# Mutating a nanobody against an Amycolatopsis DUF4878 protein

The target is a DUF4878 domain-containing protein from Amycolatopsis.

Target sequence: MKLTRRRLVLSGAVVLTVAWFGYLTTLVATEPDPGADSAEQLRGRLAAALNQRDAAGLADLLDYPQADRDGFARSYVEDLGAAGVHDVRVSLRGDLAVVEAELADGAPFTYALALQEKDGRWMAGFSPPVP

Starting nanobody, numbered sequentially along the chain: EVQLVESGGGVVQPGRSLRLSCAASGFTFSDYAMHWVRQAPGKGLEWIGYISSDGDTDYNPSLKSLVTISRDDSTNTLYLQMNSLRAEDTAIYYCAKDPLPGRKKASPFFIDYWGKGTLVTVSS

Structure prediction before any mutation:
């Protein structure tokens, strides 16, 4: 009688454990890593996030500490909105993602971000520009 | 032509203080927010903080107690005061210009010009 009750408890525990590991394995296998699959995908996603003021989409592309990344991305898109930045275009030039846009009054606005690849994932980061 | 020239770097002992300067030219300095950013050897860039055109500051929370940013618009000079320096504060320190005039709140990824940097080495 003890064996029968212990077998039911062990079988239930095994099923729950297998299901839990299967769920975790699926989450790990299907969870997207930060960054983009290629430099061109990064270019396109960055342009889209900046034009749409999509803080979450931008945060996914930044090479920045995870604890601060969402806050920086929100501040960034707030800055874009306050300045009326529009018509954002991103092009790849060597190791840089060059961002060109217009301010609300039509004045040009240009800056660059570093293209960085880590473990097959492409991300944007700071790069001190060479003069 | 915009130029930013950092100075005041060098070798300093742990626990000491150091003030860095950034001389700005080629733009109306008083109209722009300015940033300090650093890069330790073999590491990524780390934003230190900014100062707005009105003199308001904001800092990286992990560095806030150790640094003070100030500006002197009459001499077009940006300053970084660093206190209680540690070996991990060894880095190249860059000043950087915000691209938009009149910014009250600034983002470290919103920078159009960088200085060449000044090396600070904290070593006994």
């Amino acid at each position: 009688m003890k064996l029968t009750r212990r077998r039911l408890v062990l079988s239930g525990a095994v099923v729950l454990t297998v299901a839990w590991f299967g769920y975790l394995t699926t989450l790990v296998a299907t969870e997207p890593d930060p960054g983009a699959d290629s430099a061109e995908q990064l270019r396109g996603r960055l342009a889209a996030a900046l034009n749409q003021r999509d803080a979450a989409g931008l945060a996914d592309l930044l090479d920045y500490p995870q604890a601060d990344r969402d806050g920086f991305a929100r501040s960034y898109v707030e800055d874009l909105g306050a300045a009326g930045v529009h018509d954002v275009r991103v092009s790849l030039r060597g190791d840089l993602a060059v961002v060109e846009a217009e301010l609300a009054d039509g004045a040009p606005f240009t800056y660059a971000l570093a293209l960085q690849e880590k473990d097959g994932r492409w991300m944007a980061g700071f790069s001190p520009p060479v003069p | 032509e915009v130029q930013l020239v950092e100075s005041g770097g060098g070798v300093v002992q742990p626990g000491r203080s150091l003030r860095l300067s950034c001389a700005a030219s080629g733009f109306t300095f008083s109209d722009y927010a300015m940033h300090w950013v650093r890069q330790a050897p073999g590491k990524g860039l780390e934003w230190i903080g900014y100062i707005s055109s009105d003199g308001d500051t904001d800092y990286n929370p992990s560095l806030k107690s150790l640094v003070t940013i100030s500006r002197d618009d009459s001499t077009n000079t940006l300053y970084l005061q660093m206190n209680s320096l540690r070996a991990e504060d060894t880095a190249i320190y860059y000043c950087a210009k915000d691209p938009l005039p009149g910014r009250k709140k600034a983002s470290p990824f919103f920078i159009d010009y960088w200085g060449k940097g000044t090396l600070v080495t904290v070593s006994s």

All structures and binding changes here are computed from predicted interfaces, not measured.

## Round 1: Leu100Met and Lys105Asn

In the binder's CDR3 loop, Leu100 rests against target Ala83, Leu103 and Phe109, while Lys105 grazes target Ser75 and Asp79. What do Leu100Met and Lys105Asn do?

Result: Computed binding is about level, so the starting design remains the template, the best design so far. Met100 keeps target Ala83 and Phe109 but loses Leu103, and Asn105 only brushes target Asp79. Methionine seems an adequate hydrophobic stand-in for leucine.

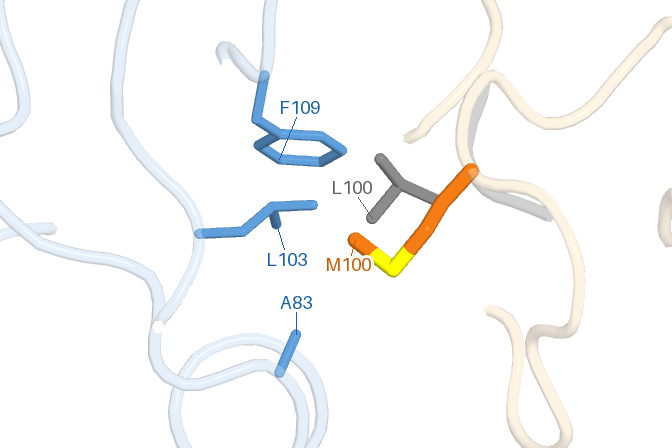
Leu100Met with target Ala83, Leu103 and Phe109, showing the old side chain in gray, the new in orange and target residues in blue. Dashes in these pictures mark polar contacts in a single prediction; the text follows the consensus of the predictions, so the two can differ.

## Round 2: Pro99Leu

Binder Pro99, also in CDR3, lies against target Phe109. How does the larger side chain of Pro99Leu fare?

Result: The variant ranks about the same, and the template stays. Leu99 reaches target Tyr111 as well as Phe109, but the added contact brings no evident benefit.

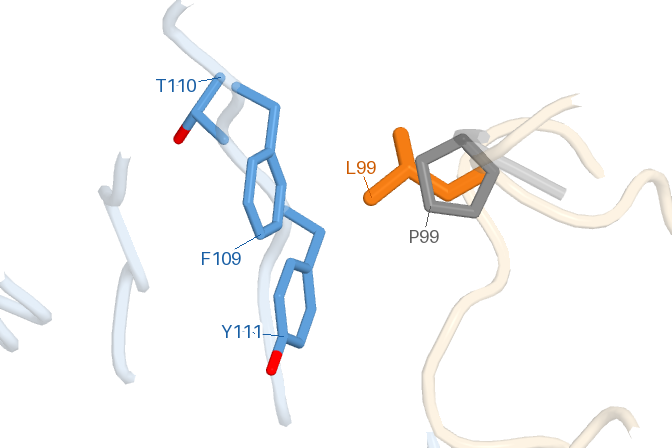
Pro99Leu with target Phe109, Thr110 and Tyr111.

## Round 3: Leu100Trp, Ala106Asn and Ser107Arg

Binder Leu100 contacts target Ala83, Leu103 and Phe109. Further along CDR3, Ala106 skims target Ser75 and Asp79, and Ser107 meets target Tyr76. What follows from Leu100Trp, Ala106Asn and Ser107Arg?

Result: This is a predicted loss, and the template is kept. The variant cannot be placed reliably on the target, so its contacts are unknown. All three side chains grow, which may crowd the loop against the target's helical surface.

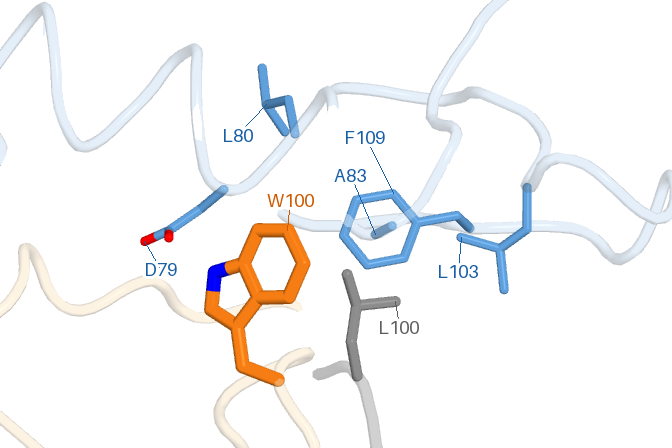
Leu100Trp with target Asp79, Leu80, Ala83, Leu103 and Phe109.

## Round 4: Ser107Lys and Phe109Trp

The binder has its own Phe109, in CDR3, nestled among target Leu62, Tyr64, Tyr76, Leu113 and Phe126, with a backbone hydrogen bond to Tyr76. Binder Ser107 also touches that tyrosine. How do Ser107Lys and Phe109Trp compare?

Result: The prediction hardly moves, and neither mutation is kept. Lys107 meets target Phe72, and Trp109 contacts target Leu62, Asp63, Tyr64, Phe72, Ala124 and Gly125. Binder Trp47 and Pro108 both lose target Phe72, so gains and losses may cancel.

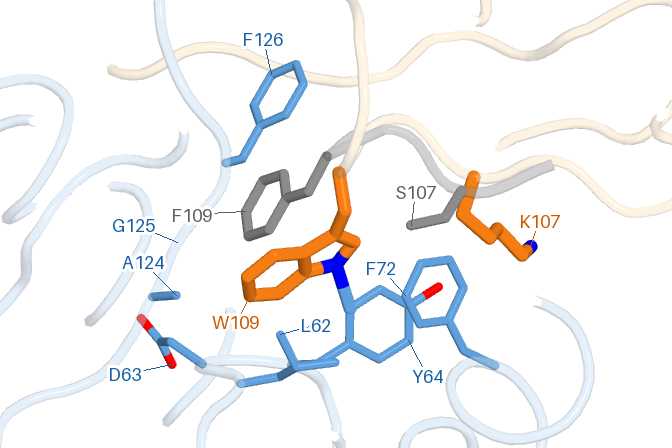
Phe109Trp and Ser107Lys with target Leu62, Tyr64, Phe72, Ala124 and Phe126.

## Round 5: Phe109Asp and Phe110Met

Binder Phe109 occupies the hydrophobic patch around target Leu62 and Leu113. Its neighbor Phe110 presses on target Tyr76, Leu80, Phe109 and Tyr111. What happens with Phe109Asp and Phe110Met?

Result: Computed binding goes down, leaving the template unchanged. No dependable arrangement of the complex emerges. Burying aspartate's charge among hydrophobic residues is probably costly, though its effect cannot be separated from the methionine's.

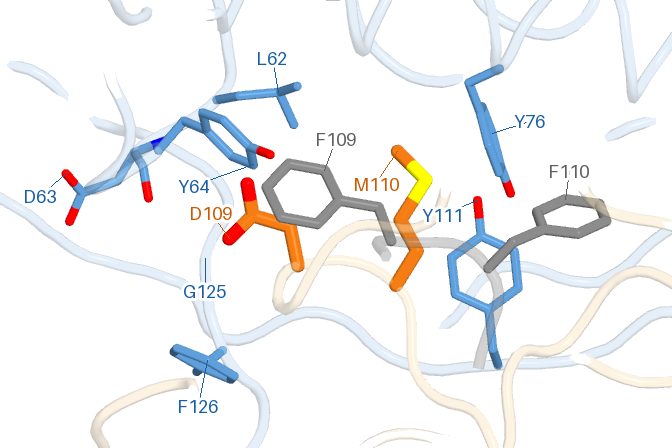
Phe109Asp and Phe110Met with target Leu62, Tyr64, Tyr76, Tyr111 and Phe126.

## Round 6: Leu100Tyr, Phe110Tyr and Asp112Lys

Binder Leu100 and Phe110 both lean on the surface around target Phe109, while Asp112 in CDR3 lightly touches target Thr110 and Tyr111. Where do Leu100Tyr, Phe110Tyr and Asp112Lys leave the design?

Result: It ranks worse and is set aside. Its position on the target is too uncertain for contacts to explain why. The new hydroxyl groups might suit a hydrophobic surface poorly, or the charge reversal might disturb the loop.

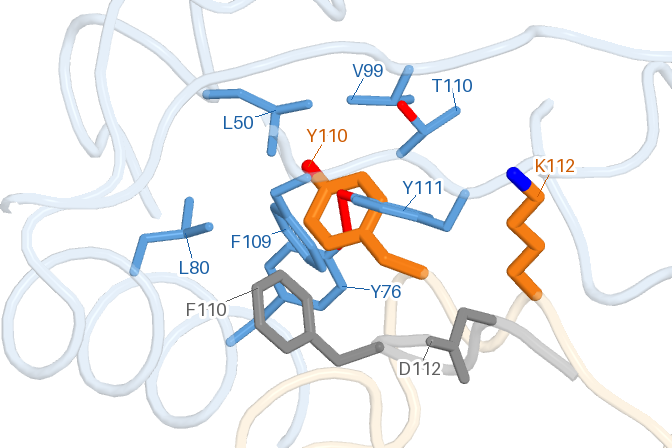
Phe110Tyr and Asp112Lys with target Tyr76, Leu80, Phe109, Thr110 and Tyr111.

## Round 7: Ser107Glu, Phe109Leu and Phe110Lys

Binder Ser107, Phe109 and Phe110 all touch target Tyr76, and the two rings cover hydrophobic residues nearby. What is the effect of Ser107Glu, Phe109Leu and Phe110Lys?

Result: The combination is predicted to weaken binding, and the template stands. The binding geometry is unresolved. Removing both rings while bringing charges to a largely nonpolar site is a plausible cause.

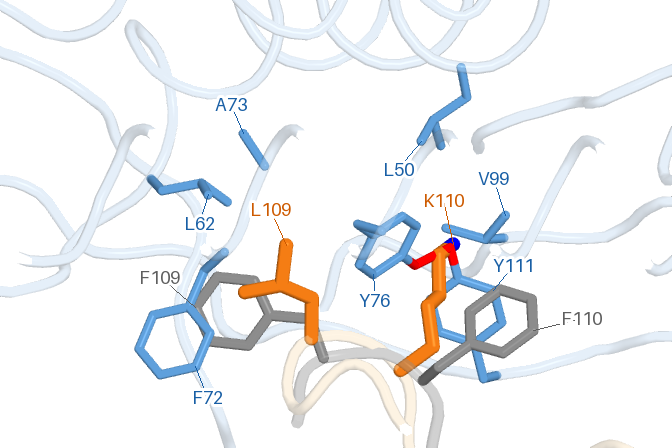
Phe109Leu and Phe110Lys with target Leu62, Phe72, Tyr76 and Tyr111.

## Round 8: Pro99Ala and Ser107Thr

Binder Pro99 contacts target Phe109, and binder Ser107 contacts target Tyr76. What do Pro99Ala and Ser107Thr bring?

Result: The prediction is roughly a tie, so the template stays. Ala99 only grazes target Phe109, and Thr107 settles against target Ser75. Both positions appear to tolerate these modest changes.

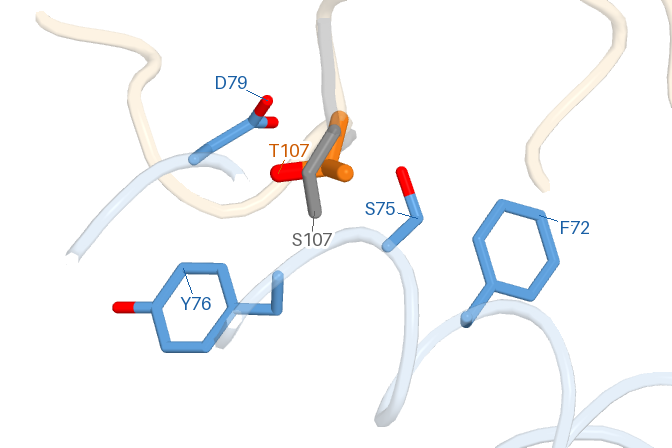
Ser107Thr with target Phe72, Ser75, Tyr76 and Asp79.

## Round 9: Pro99Met and Phe109Leu

Binder Pro99 sits on target Phe109, while the binder's Phe109 lies among target Leu62, Tyr64, Tyr76, Leu113 and Phe126. How do Pro99Met and Phe109Leu fare?

Result: The pair comes out behind in the prediction and is dropped. There is no trustworthy placement to inspect. Since binder position 99 has tolerated leucine and alanine, suspicion falls on Leu109, which may be too small to replace the ring.

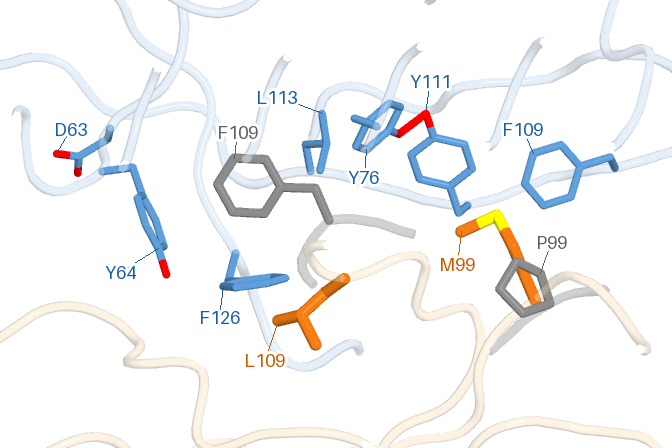
Phe109Leu and Pro99Met with target Tyr64, Tyr76, Phe109, Leu113 and Phe126.

## Round 10: Gly102Asn and Phe110Ala

Binder Gly102, in CDR3, has no lasting contact with the target, whereas Phe110 touches target Tyr76, Leu80, Phe109 and Tyr111. What happens with Gly102Asn and Phe110Ala?

Result: Computed binding goes up, and this variant becomes the template. Asn102 also lacks a stable partner, and Ala110 retains only target Tyr111. Binder Phe109 gains target Leu58 and Phe72 while losing Tyr64, binder Lys105 settles on target Ser75, and binder Trp47 and Pro108 leave target Phe72. A small residue at 110 may let the neighboring ring seat better, although Asn102 could contribute through loop shape.

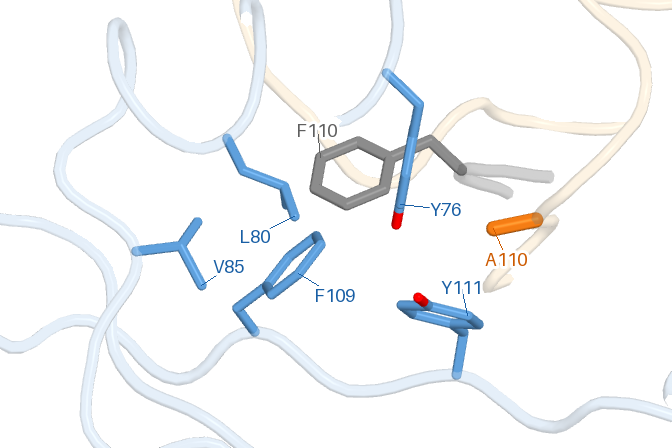
Phe110Ala with target Tyr76, Leu80, Val85, Phe109 and Tyr111.

## Round 11: Pro99Asn

In the new template, binder Pro99 still rests on target Phe109. What does the polar side chain of Pro99Asn do?

Result: It gives a predicted gain and joins the template. Asn99 keeps target Phe109 and hydrogen-bonds to target Tyr76. Binder Lys105 trades target Ser75 for Phe72 and a salt bridge with Asp68. Binder Ala110 gains target Tyr76, while binder Phe109 loses target Tyr76 and Tyr111. The new polar interactions probably outweigh the lost packing.

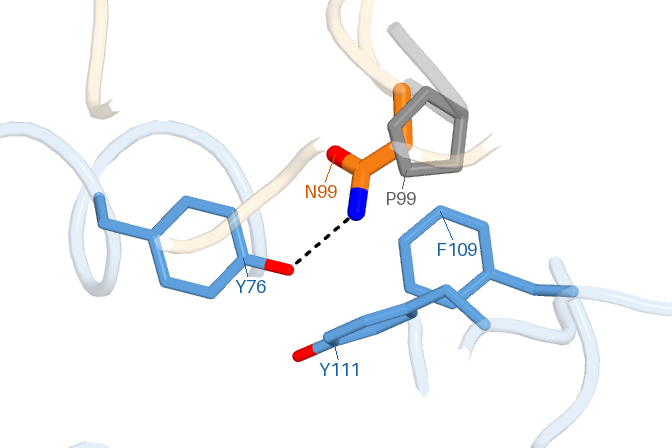
Pro99Asn with target Tyr76, Phe109 and Tyr111.

## Round 12: Arg103His

Binder Arg103, in CDR3, lies along target Tyr76 and forms a salt bridge with Asp79 on the same helix. How does Arg103His compare?

Result: It ranks worse, so arginine stays. His103 touches both residues and hydrogen-bonds to target Asp79, and binder Trp114 gains target Pro128. The salt bridge is gone, however, suggesting that a shorter, mostly neutral histidine cannot replace arginine's charge pairing.

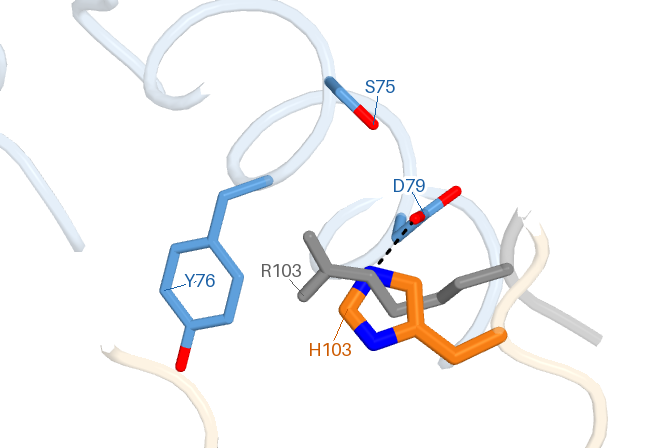
Arg103His with target Ser75, Tyr76 and Asp79.

## Round 13: Asn99Pro, Lys104Arg and Phe109Trp

Binder Asn99 hydrogen-bonds to target Tyr76 and touches target Phe109. In the same loop, Lys104 has no consistent partner, and Phe109 now contacts target Leu62, Leu113 and Ala124. What follows from Asn99Pro, Lys104Arg and Phe109Trp?

Result: The variant comes out far ahead in the prediction and becomes the template. Trp109 fits among target Leu58, Leu62, Tyr64, Phe72, Tyr76 and Leu113. It hydrogen-bonds to the backbone of target Ala124, and its own backbone pairs with that of target Ser127. Pro99 touches target Phe109 and Tyr111, while Arg104 finds no regular contact.

Elsewhere, binder Pro101, Ala110 and Ile111 gain target Ala83, Tyr111 and Phe126, respectively. Binder Lys105 loses target Asp68 and Phe72, and binder Trp47 loses target Phe126.

Tryptophan offers a broad ring and a hydrogen-bond donor, which plausibly suit this pocket, but the three mutations share the credit. Phe109Trp brings no gain alongside Ser107Lys in round 4, so it may depend on its surroundings, perhaps the room left by Ala110.

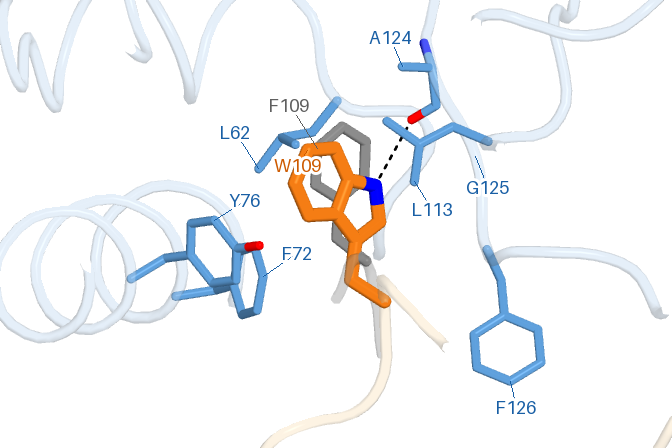
Phe109Trp with target Leu62, Phe72, Tyr76, Leu113, Ala124 and Phe126.

## Round 14: Ala110Trp

Binder Ala110 sits beside Trp109 and touches target Tyr111. What does a second tryptophan, Ala110Trp, do?

Result: Computed binding goes down sharply, and alanine is retained. The binder shifts as Trp110 meets target Leu62, Phe72, Tyr76, Tyr111 and Leu113. Binder Pro108 and Trp109 gain contacts, but binder Leu45, Pro101 and Ser107 lose target Pro129, Ala83 and Phe72, respectively. The new ring probably competes for the pocket that Trp109 already fills.

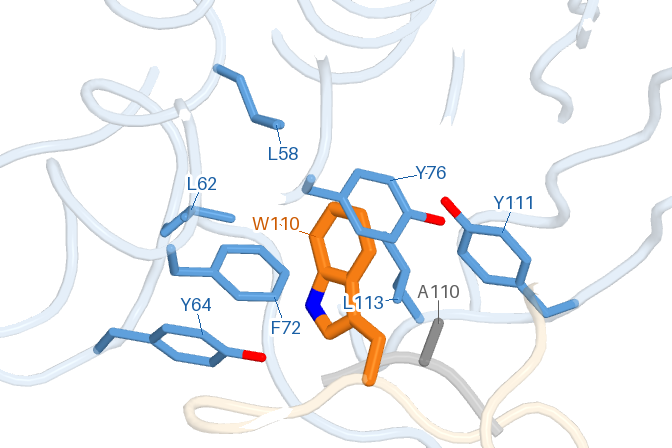
Ala110Trp with target Leu62, Phe72, Tyr76, Tyr111 and Leu113.

## Round 15: Ile111Leu and Asp112Asn

Binder Ile111, in CDR3, rests on target Phe126 and Ser127, with a backbone hydrogen bond to the serine. Binder Asp112 skims target Thr110 and Tyr111. How do Ile111Leu and Asp112Asn fare?

Result: They cause a large predicted loss and are not kept. Leu111 holds the hydrogen bond but loses the packing. Asn112 lies against target Tyr111, and binder Ser107 and Ala110 gain target Tyr64 and Tyr76, respectively. Isoleucine's branching close to the backbone may matter for fit, though the lost charge at 112 could also be responsible.

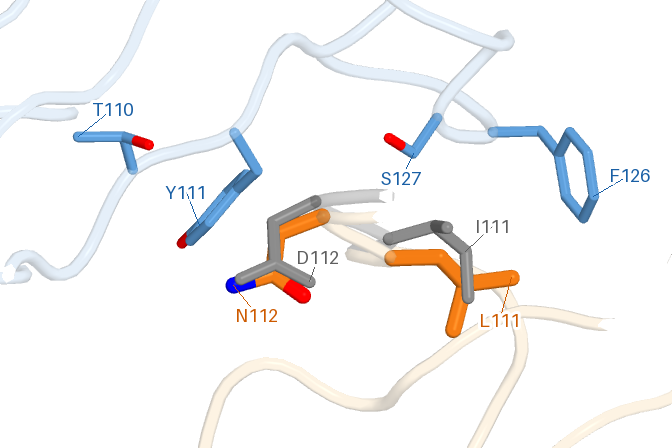
Ile111Leu and Asp112Asn with target Thr110, Tyr111, Phe126 and Ser127.

## Round 16: Ser53Thr, Lys105Arg and Pro108Lys

Binder Ser53, in CDR2, makes no persistent contact. In CDR3, Lys105 brushes target Ser75 and Asp79, while Pro108 touches target Phe126 and hydrogen-bonds through its backbone to target Tyr64. What do Ser53Thr, Lys105Arg and Pro108Lys do?

Result: The design ranks far worse, and the template stands. Thr53 and Arg105 behave like their predecessors, while Lys108 keeps target Phe126 but loses the hydrogen bond. Binder Pro101 gains target Leu103, yet Trp109 loses target Tyr64 and its hydrogen bonds to Ala124 and Ser127. Proline's rigidity may be what holds the neighboring tryptophan in place.

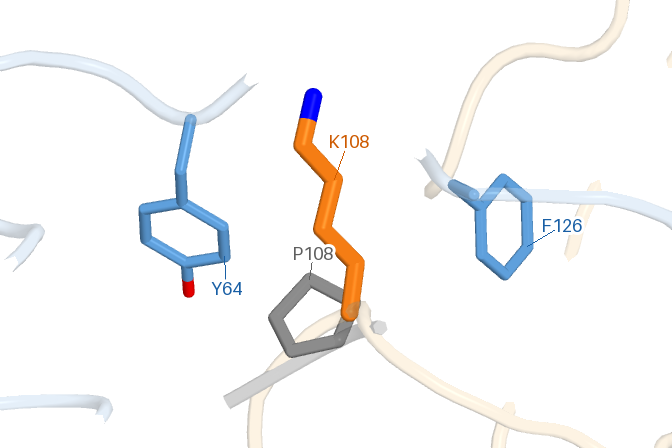
Pro108Lys with target Tyr64 and Phe126.

## Round 17: Leu100Phe, Pro108Val and Asp112Gly

Binder Leu100 now contacts target Tyr76, Asp79, Leu80 and Phe109. Binder Pro108 engages target Tyr64 and Phe126, and Asp112 grazes target Thr110 and Tyr111. What happens with Leu100Phe, Pro108Val and Asp112Gly?

Result: Together they are predicted to weaken binding greatly, and none is kept. Phe100 takes over target Ala83 from binder Pro101, and Gly112 remains peripheral. Val108 loses the hydrogen bond to target Tyr64, while target Ser127 loses its backbone bond with binder Trp109 and its packing with Ile111. This again hints at a structural role for Pro108, without isolating it.

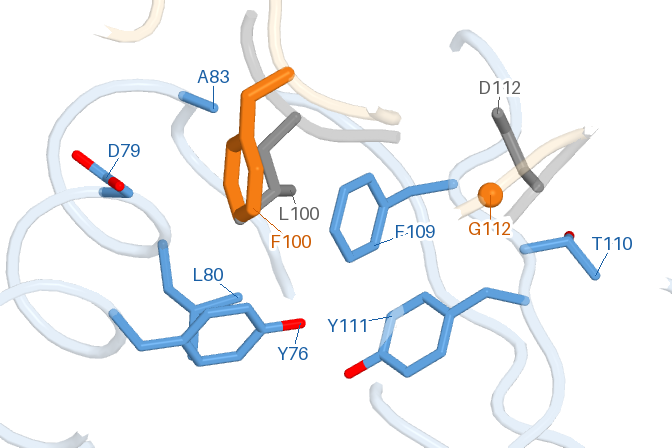
Leu100Phe and Asp112Gly with target Tyr76, Asp79, Leu80, Ala83, Phe109 and Tyr111.

## The best design

The template from round 13 is the best overall and ranks far better than the start, with a confidently predicted interface. It carries Gly102Asn, Lys104Arg, Phe109Trp and Phe110Ala.

Final sequence: EVQLVESGGGVVQPGRSLRLSCAASGFTFSDYAMHWVRQAPGKGLEWIGYISSDGDTDYNPSLKSLVTISRDDSTNTLYLQMNSLRAEDTAIYYCAKDPLPNRRKASPWAIDYWGKGTLVTVSS

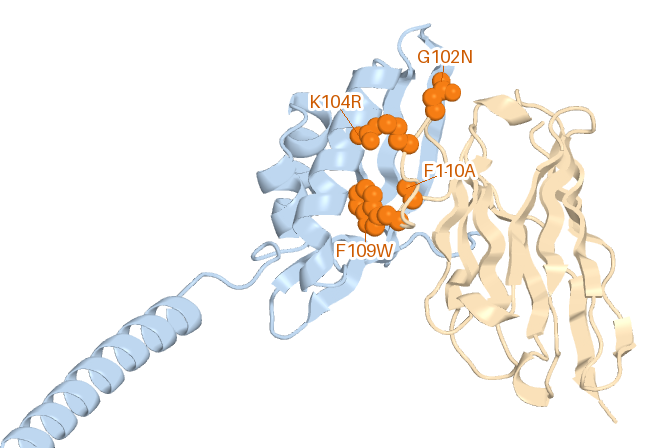
The final complex, with the target pale blue, the binder pale orange and side chains that differ from the start as orange spheres.

## What this target wants from a binder

The predictions favor a CDR3 anchored by a large aromatic residue at 109, in the pocket lined by target Leu58, Leu62, Tyr64, Phe72, Tyr76 and Leu113. The best combination has tryptophan there and a small alanine at 110. Binder Pro108 and Ile111 appear to support this anchor through backbone hydrogen bonds to target Tyr64 and Ser127.

They also favor arginine at binder position 103, opposite target Asp79, and a medium-sized hydrophobic residue at 100. Position 99 is more permissive: asparagine helps in one template, and proline serves in the best. Binder framework residues Val37, Leu45 and Trp114 add hydrophobic packing around target Phe126, Pro128 and Pro129.

The clearest things to avoid, each a predicted loss on its own, are histidine at 103 and a second tryptophan at 110. Nonaromatic residues at 109, aromatic residues at 100, and replacements of Pro108, Ile111 or Asp112 are also disfavored, though that evidence comes only from combined mutations.